# Designing a minibinder against the MSS4 homolog

The binder covers a patch on the guanine nucleotide exchange factor MSS4 homolog where a helix presents methionine and phenylalanine beside strands and loops of mixed polar and hydrophobic character. Every structure and outcome here is a computational prediction, and none comes from an assay.

Target sequence: MDGNNECSNKTETEPKHFEKEIEDGMNRRTIKCKYCQSVILTPGSGDYFERDFQLPLMKQKKEACPETECVSSFWVVKDMFTFQNVGFSNTVGTTKYLTCADCEAGPIGYHDLNTRISYVALNRVSHTN

Starting binder: QLLKQFSDEPRILSPRELVEELSRVFGMPEEEVKEKLYEILDEIDSVMSAREIAELFYEKFINQ

This is the structural model for those sequences.
Amino acid sequence: MDGNNECSNKTETEPKHFEKEIEDGMNRRTIKCKYCQSVILTPGSGDYFERDFQLPLMKQKKEACPETECVSSFWVVKDMFTFQNVGFSNTVGTTKYLTCADCEAGPIGYHDLNTRISYVALNRVSHTN
Amino acid sequence: QLLKQFSDEPRILSPRELVEELSRVFGMPEEEVKEKLYEILDEIDSVMSAREIAELFYEKFINQ
């Protein structure tokens, strides 16, 4: 049994079926909020990218010790004005977290203030036609 | 008065809609509005209405 590093969390799973969502390195289908179906990205608006990032759990909890999990698969968006319905959280260091603008569910990803690049986690959004 | 054109409703405008409205109301080219929004992005959060964002924008870039 291979032990994960310290960034592995209780429910680290990489979606095995997301390969079918990638066409020419981009999102083949519309990306929507899992809860309210608000459109986040239109087809072809995000570029697939893999990197490890400790992203806070998708529920907003008011606890003294906020939890994170390691997320590895992202749609990269280089122009934040490409987003249809995304809100930005308060700043934490050089990071702003992304939320659904309609229902405020999040974080669905993050934005790097230094590079101005945004990252949407594949496992936190829906891919639909 | 100028800021009354922006909604104070809890519904958050998309970044594209916000650029369009700020450009229209303040007479600033959209590309300039986009750059100015990037400059204040660290002060914007998901609970701000379009009017609150427009107030910040006005104080930073117009009322100077």
């Amino acid at each position: 049994m291979d032990g994960n590093n310290e960034c592995s969390n209780k429910t680290e799973t990489e979606p095995k079926h997301f390969e079918k969502e990638i066409e020419d390195g981009m999102n083949r289908r519309t990306i929507k909020c899992k809860y309210c179906q608000s459109v986040i990205l239109t087809p072809g608006s995000g570029d697939y990218f893999e990197r490890d990032f400790q992203l806070p759990l998708m529920k907003q909890k008011k606890e003294a010790c906020p939890e994170t999990e390691c997320v590895s698969s992202f749609w990269v968006v280089k122009d934040m004005f490409t987003f249809q319905n995304v809100g930005f959280s308060n700043t934490v260091g050089t990071t702003k977290y992304l939320t659904c603008a309609d229902c405020e569910a999040g974080p669905i990803g993050y934005h790097d203030l230094n590079t101005r690049i945004s990252y949407v986690a594949l496992n936190r959004v829906s891919h639909t036609n | 008065q100028l800021l009354k054109q922006f909604s104070d409703e809890p519904r958050i405008l998309s970044p594209r809609e916000l650029v369009e409205e700020l450009s229209r109301v303040f007479g600033m080219p959209e590309e300039e509005v986009k750059e100015k929004l990037y400059e204040i992005l660290d002060e914007i959060d998901s609970v701000m209405s379009a009017r609150e964002i427009a107030e910040l924008f006005y104080e930073k870039f117009i009322n100077q």

Initially, binder P15, V19, K34, L37 and Y38 gather around target F81, while binder L41 lies against target M80, F88, K96, H111 and L113. Each variant is made from the running best, and its swaps carry forward only if it scores higher.

1. With I12->D and Y38->Q, the variant scores below the starting design. Binder I12 had touched target A101, while Y38 lay against target M80, F81 and R116 and hydrogen-bonded to the M80 backbone. The variant cannot be placed reliably, so lost hydrophobic contact is only a possible explanation.

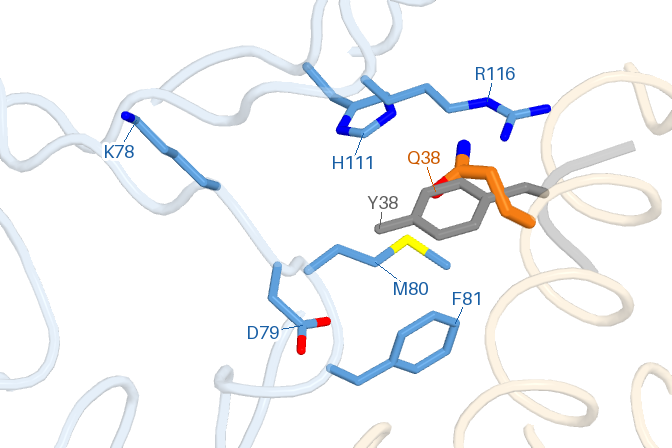
Y38->Q, with the old side chain gray, the new one orange, and target residues including M80, F81 and R116 blue. Here and below, any dashes link polar atoms that lie close in one sampled model; the text counts only contacts that most of the models share.

2. D42->P raises predicted affinity and becomes the running best. In the binder's second helix, aspartate only grazed target T91, K96 and L113. Proline rests against L113, and its backbone hydrogen-bonds to T91. Its nonpolar ring probably suits the neighboring leucine better than a charge does.

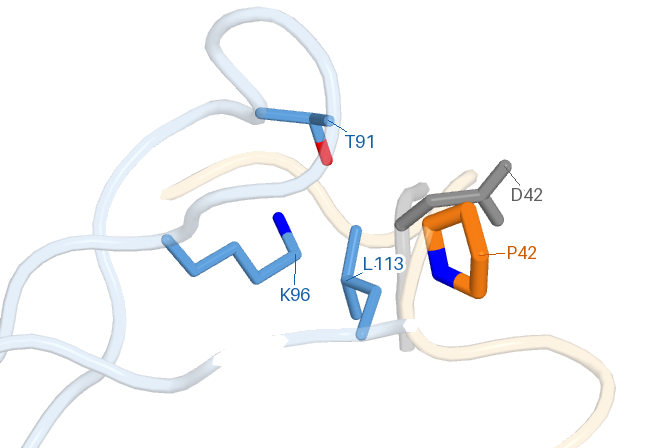
D42->P beside target T91, K96 and L113.

3. Y38->E with I44->L leaves computed binding about level, and neither is kept. Glutamate gives up target M80 but still touches F81 and R116, forming a salt bridge with the latter that may offset the loss. Binder position 44 retains its backbone hydrogen bond to target K96.

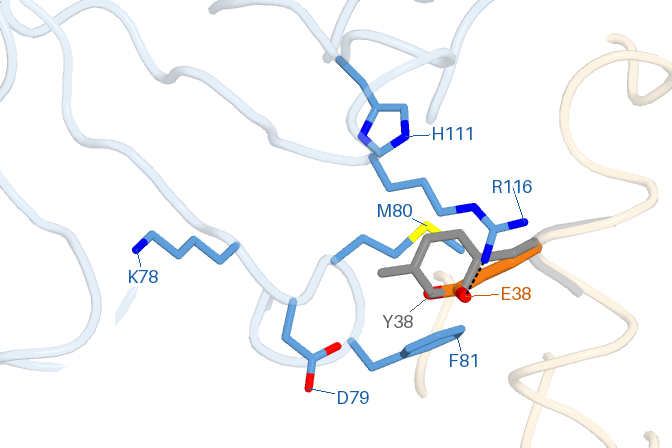
Y38->E near target M80, F81 and R116.

4. The pair E35->D and P42->A underperforms in silico. The shorter acid loses the salt bridge to target R116, while alanine loses the bond to target T91 and only brushes L113. Either swap could be responsible, and a new hydrogen bond from binder D45 to the T91 backbone apparently fails to compensate.

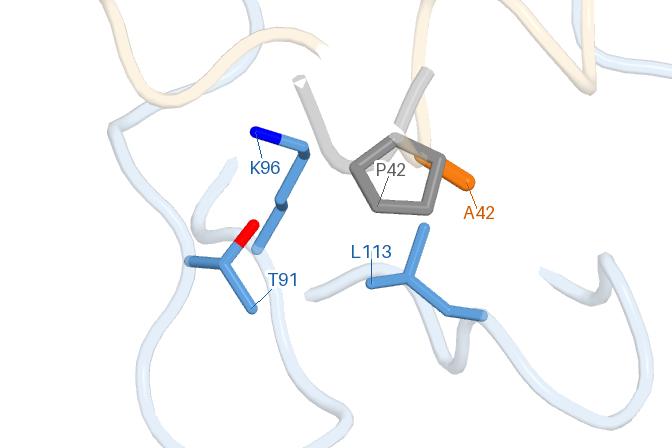
P42->A beside target T91, K96 and L113.

5. After K34->R and L37->I, predicted affinity is essentially unchanged, so the running best stands. Both conservative replacements still meet target F81. Binder I12 gains contact with target G87, and binder R16 bonds to the F81 backbone, a reminder that added contacts need not improve a design.

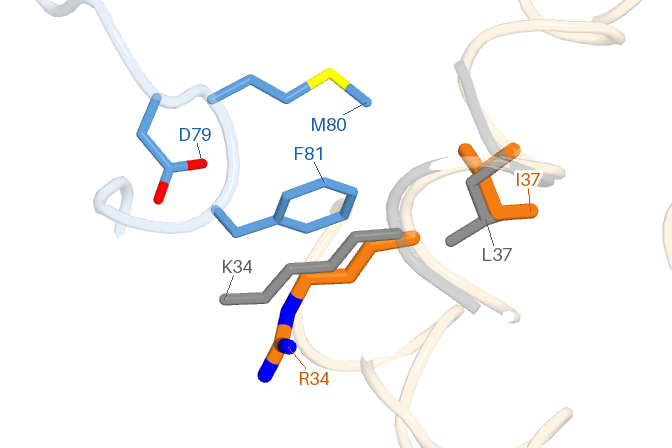
K34->R and L37->I near target D79, M80 and F81.

6. A variant carrying R16->W, E17->Q and K34->Y is less likely to bind, by the model. Previously, binder K34 leaned on target F81, binder R16 skimmed the surface, and E17 had no lasting contact. No dependable bound structure emerges, so contacts cannot explain the decline.

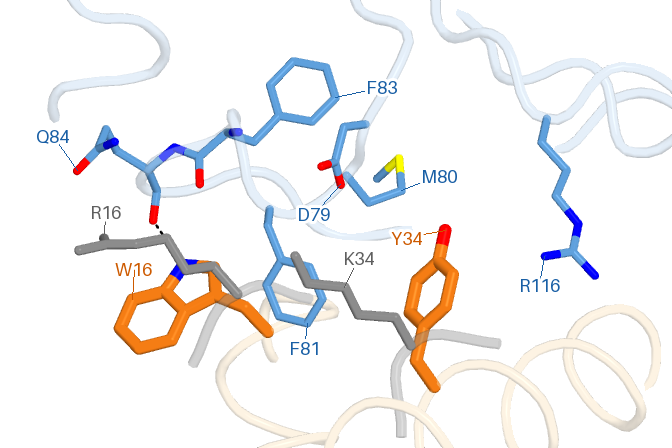
K34->Y and R16->W near target F81, F83 and Q84.

7. With L37->V and L41->G, computed binding goes down. Valine still reaches target F81. Glycine keeps the backbone hydrogen bond to target K96 but loses leucine's packing against M80, K96, H111 and L113. Emptying that site is the likelier cause, although the swaps are not tested separately.

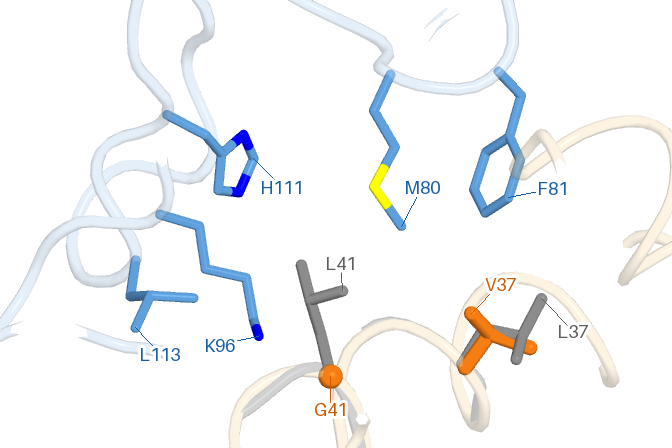
L41->G and L37->V among target M80, F81, K96, H111 and L113.

8. R11->Y plus I44->Y scores below the running best. Binder position 11 has no steady partner before or after. At loop position 44, tyrosine loses the backbone hydrogen bond to target K96 and merely grazes it and S89, suggesting that the bulky ring shifts the loop.

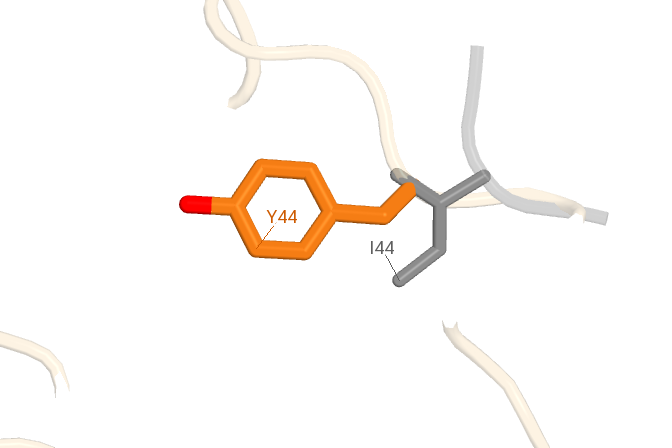
I44->Y, with no target residue close enough to draw.

9. L41->F makes little difference to predicted affinity and is not retained. Phenylalanine covers the same target residues as leucine and adds F88, so the site seems to tolerate a larger hydrophobe. However, the backbone bond to target K96 disappears, as does the salt bridge from binder E35 to target R116.

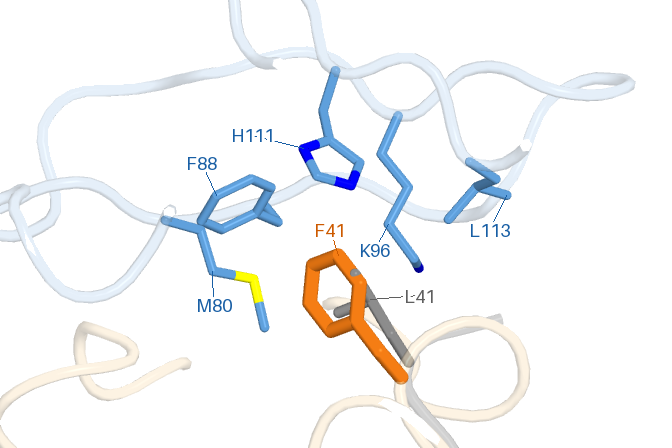
L41->F among target M80, F88, K96, H111 and L113.

10. Together, I12->M and S14->T outperform the running best in silico, and both carry forward. These loop positions had been making only glancing contacts. Methionine now settles against target G87 and A101, and threonine against target N85. Flexible reach and an added methyl group may improve the fit, though their contributions cannot be separated.

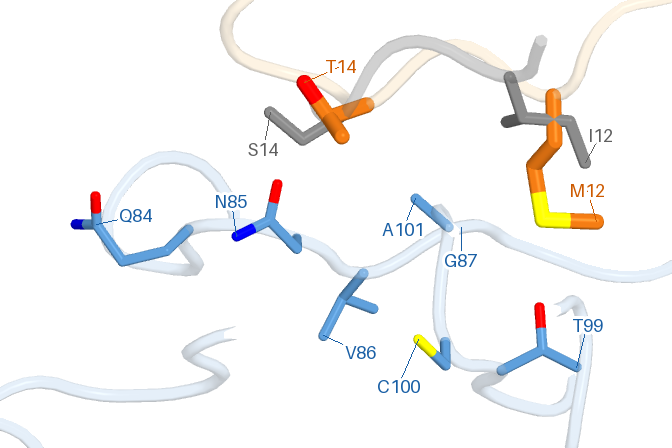
I12->M and S14->T near target N85, G87 and A101.

11. For K34->I with L37->E, predicted affinity is lower. Both positions still touch target F81, glutamate adds target M80, and binder L41 gains target F88. The contacts alone do not explain the drop, but holding a carboxylate against hydrophobic side chains may cost it favorable interactions with water.

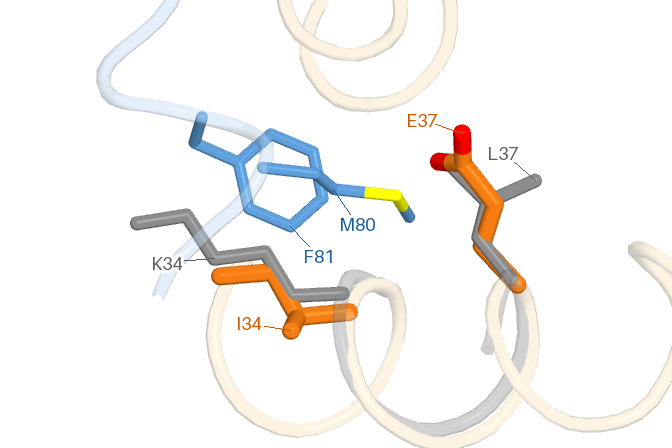
L37->E and K34->I beside target M80 and F81.

12. Combining M12->W and R16->I sends computed binding down. Tryptophan loses methionine's hold on target G87 and A101, while position 16 remains marginal. Binder T14 leaves target N85, and binder P15 trades target M80 and F88 for F83. Binder L41 and S46 gain contacts with target F88, suggesting a wider shift, perhaps to accommodate the large ring.

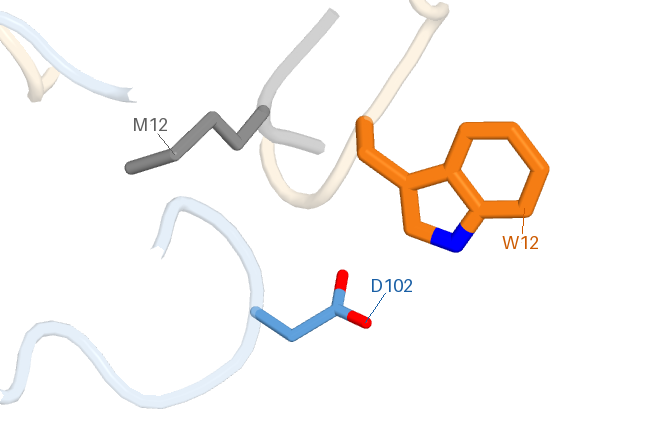
M12->W near target D102, with the old binder laid onto the new pose.

13. The combination M12->K, Y38->E and P42->D scores far below the running best. The old residues touched target G87 and A101, the M80 region, and T91 and L113, respectively. The new arrangement is too uncertain to read. Since E38 was tolerated in variant 3, the other charges, or their combined effect, may be to blame.

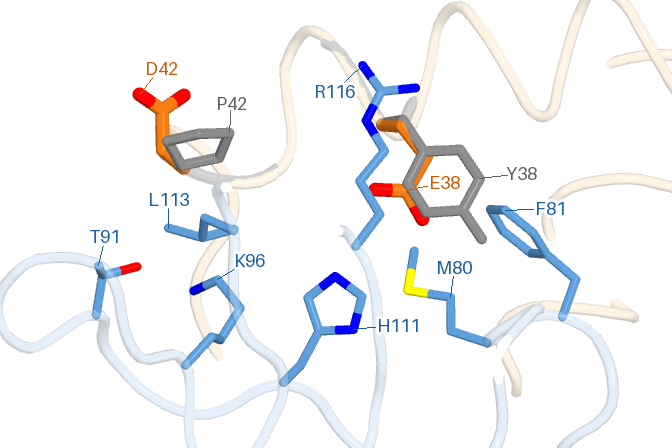
Y38->E and P42->D near target M80, F81, T91, L113 and R116.

14. K34->W and Y38->W make the design far less likely to bind, by the model. The original lysine and tyrosine both contacted target F81 from successive turns of the second helix. Two tryptophans might crowd that space, but there is no trustworthy complex in which to check.

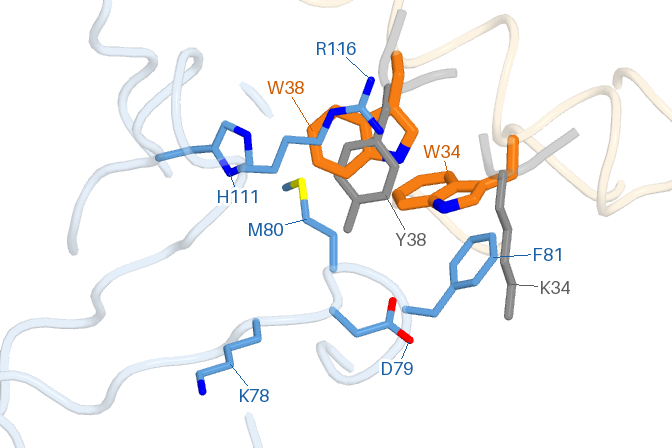
Y38->W and K34->W near target M80, F81 and R116.

15. With K4->S and S46->A, computed binding goes up, giving a new running best. Position 4 makes no stable contact either way. Alanine keeps the packing against target S89 and the backbone bond to N90, but loses serine's side-chain bond to N90 and backbone bond to target K62. The benefit may arise elsewhere, as binder M12 adds target T99 and binder R16 bonds to the target F81 backbone.

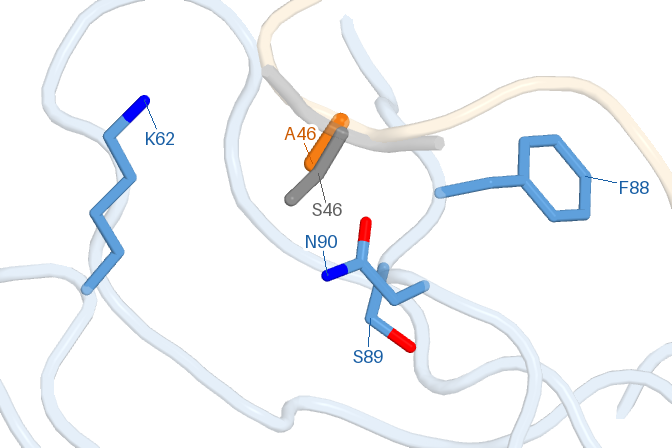
S46->A beside target K62, F88, S89 and N90.

16. Predicted affinity is far lower with M12->R, Y38->Q and A46->G. Arginine abandons target G87, T99 and A101, and glutamine loses target M80 while keeping F81 and R116. Glycine exchanges target S89 and N90 for a backbone bond to F88, and binder T14 slides from target N85 to Q84. Disturbing several regions at once plausibly explains the large fall.

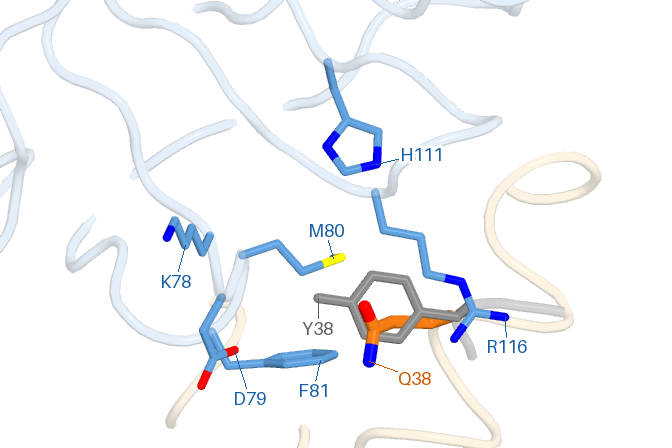
Y38->Q near target M80, F81 and R116.

17. The variant with D45->Q, V47->D and E59->D scores above the running best and replaces it. Position 45 still only brushes target N90, position 47 loses its faint contact with target K62, and position 59 stays unengaged. Direct contacts do not account for this gain.

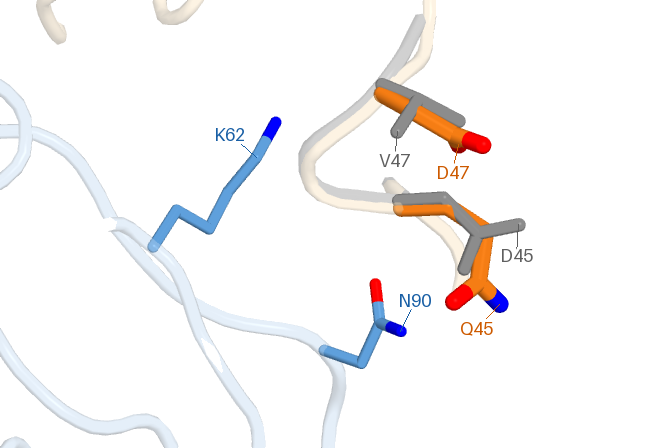
D45->Q and V47->D near target K62 and N90.

Variant 17 is the overall best, with predicted affinity far above the start and a confidently modelled interface. It carries K4->S, I12->M, S14->T, D42->P, D45->Q, S46->A, V47->D and E59->D.

Final binder: QLLSQFSDEPRMLTPRELVEELSRVFGMPEEEVKEKLYEILPEIQADMSAREIAELFYDKFINQ

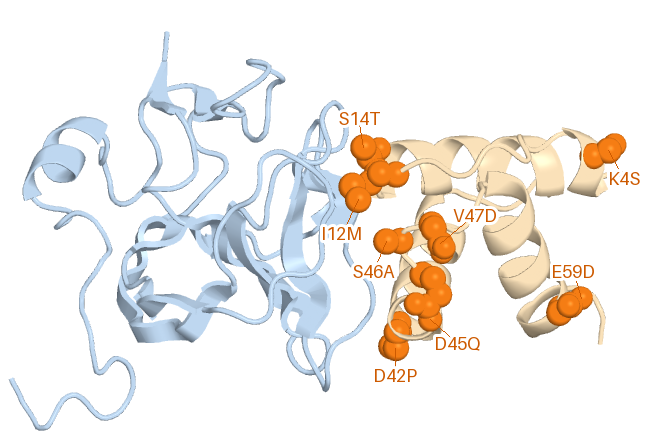
The whole final complex, with the target pale blue, the binder pale orange, and side chains that differ from the start as orange spheres.

The predictions favor a binder that surrounds target M80 and F81 with nonpolar surface, supplied by binder P15, V19, L37, Y38 and probably the hydrocarbon stem of K34. Position 41 suits a substantial hydrophobe, leucine or phenylalanine, and position 42 favors proline against target L113, the only gain traced to a single swap. In the earlier binder loop, methionine at 12 and threonine at 14 are favored as a pair, covering target G87, T99, A101 and N85.

Polar contacts complete the modelled interface: binder E35 pairs with target R116, and the backbones of binder P42, I44 and A46 bond to target T91, K96 and N90, respectively. Position 38 tolerates glutamate in at least one setting.

The cautions are less certain because they come from combined swaps. The predictions disfavor variants with charge or tryptophan at 12, aromatic bulk at 34 or 44, glutamate at 37, glutamine or tryptophan at 38, or glycine at 41.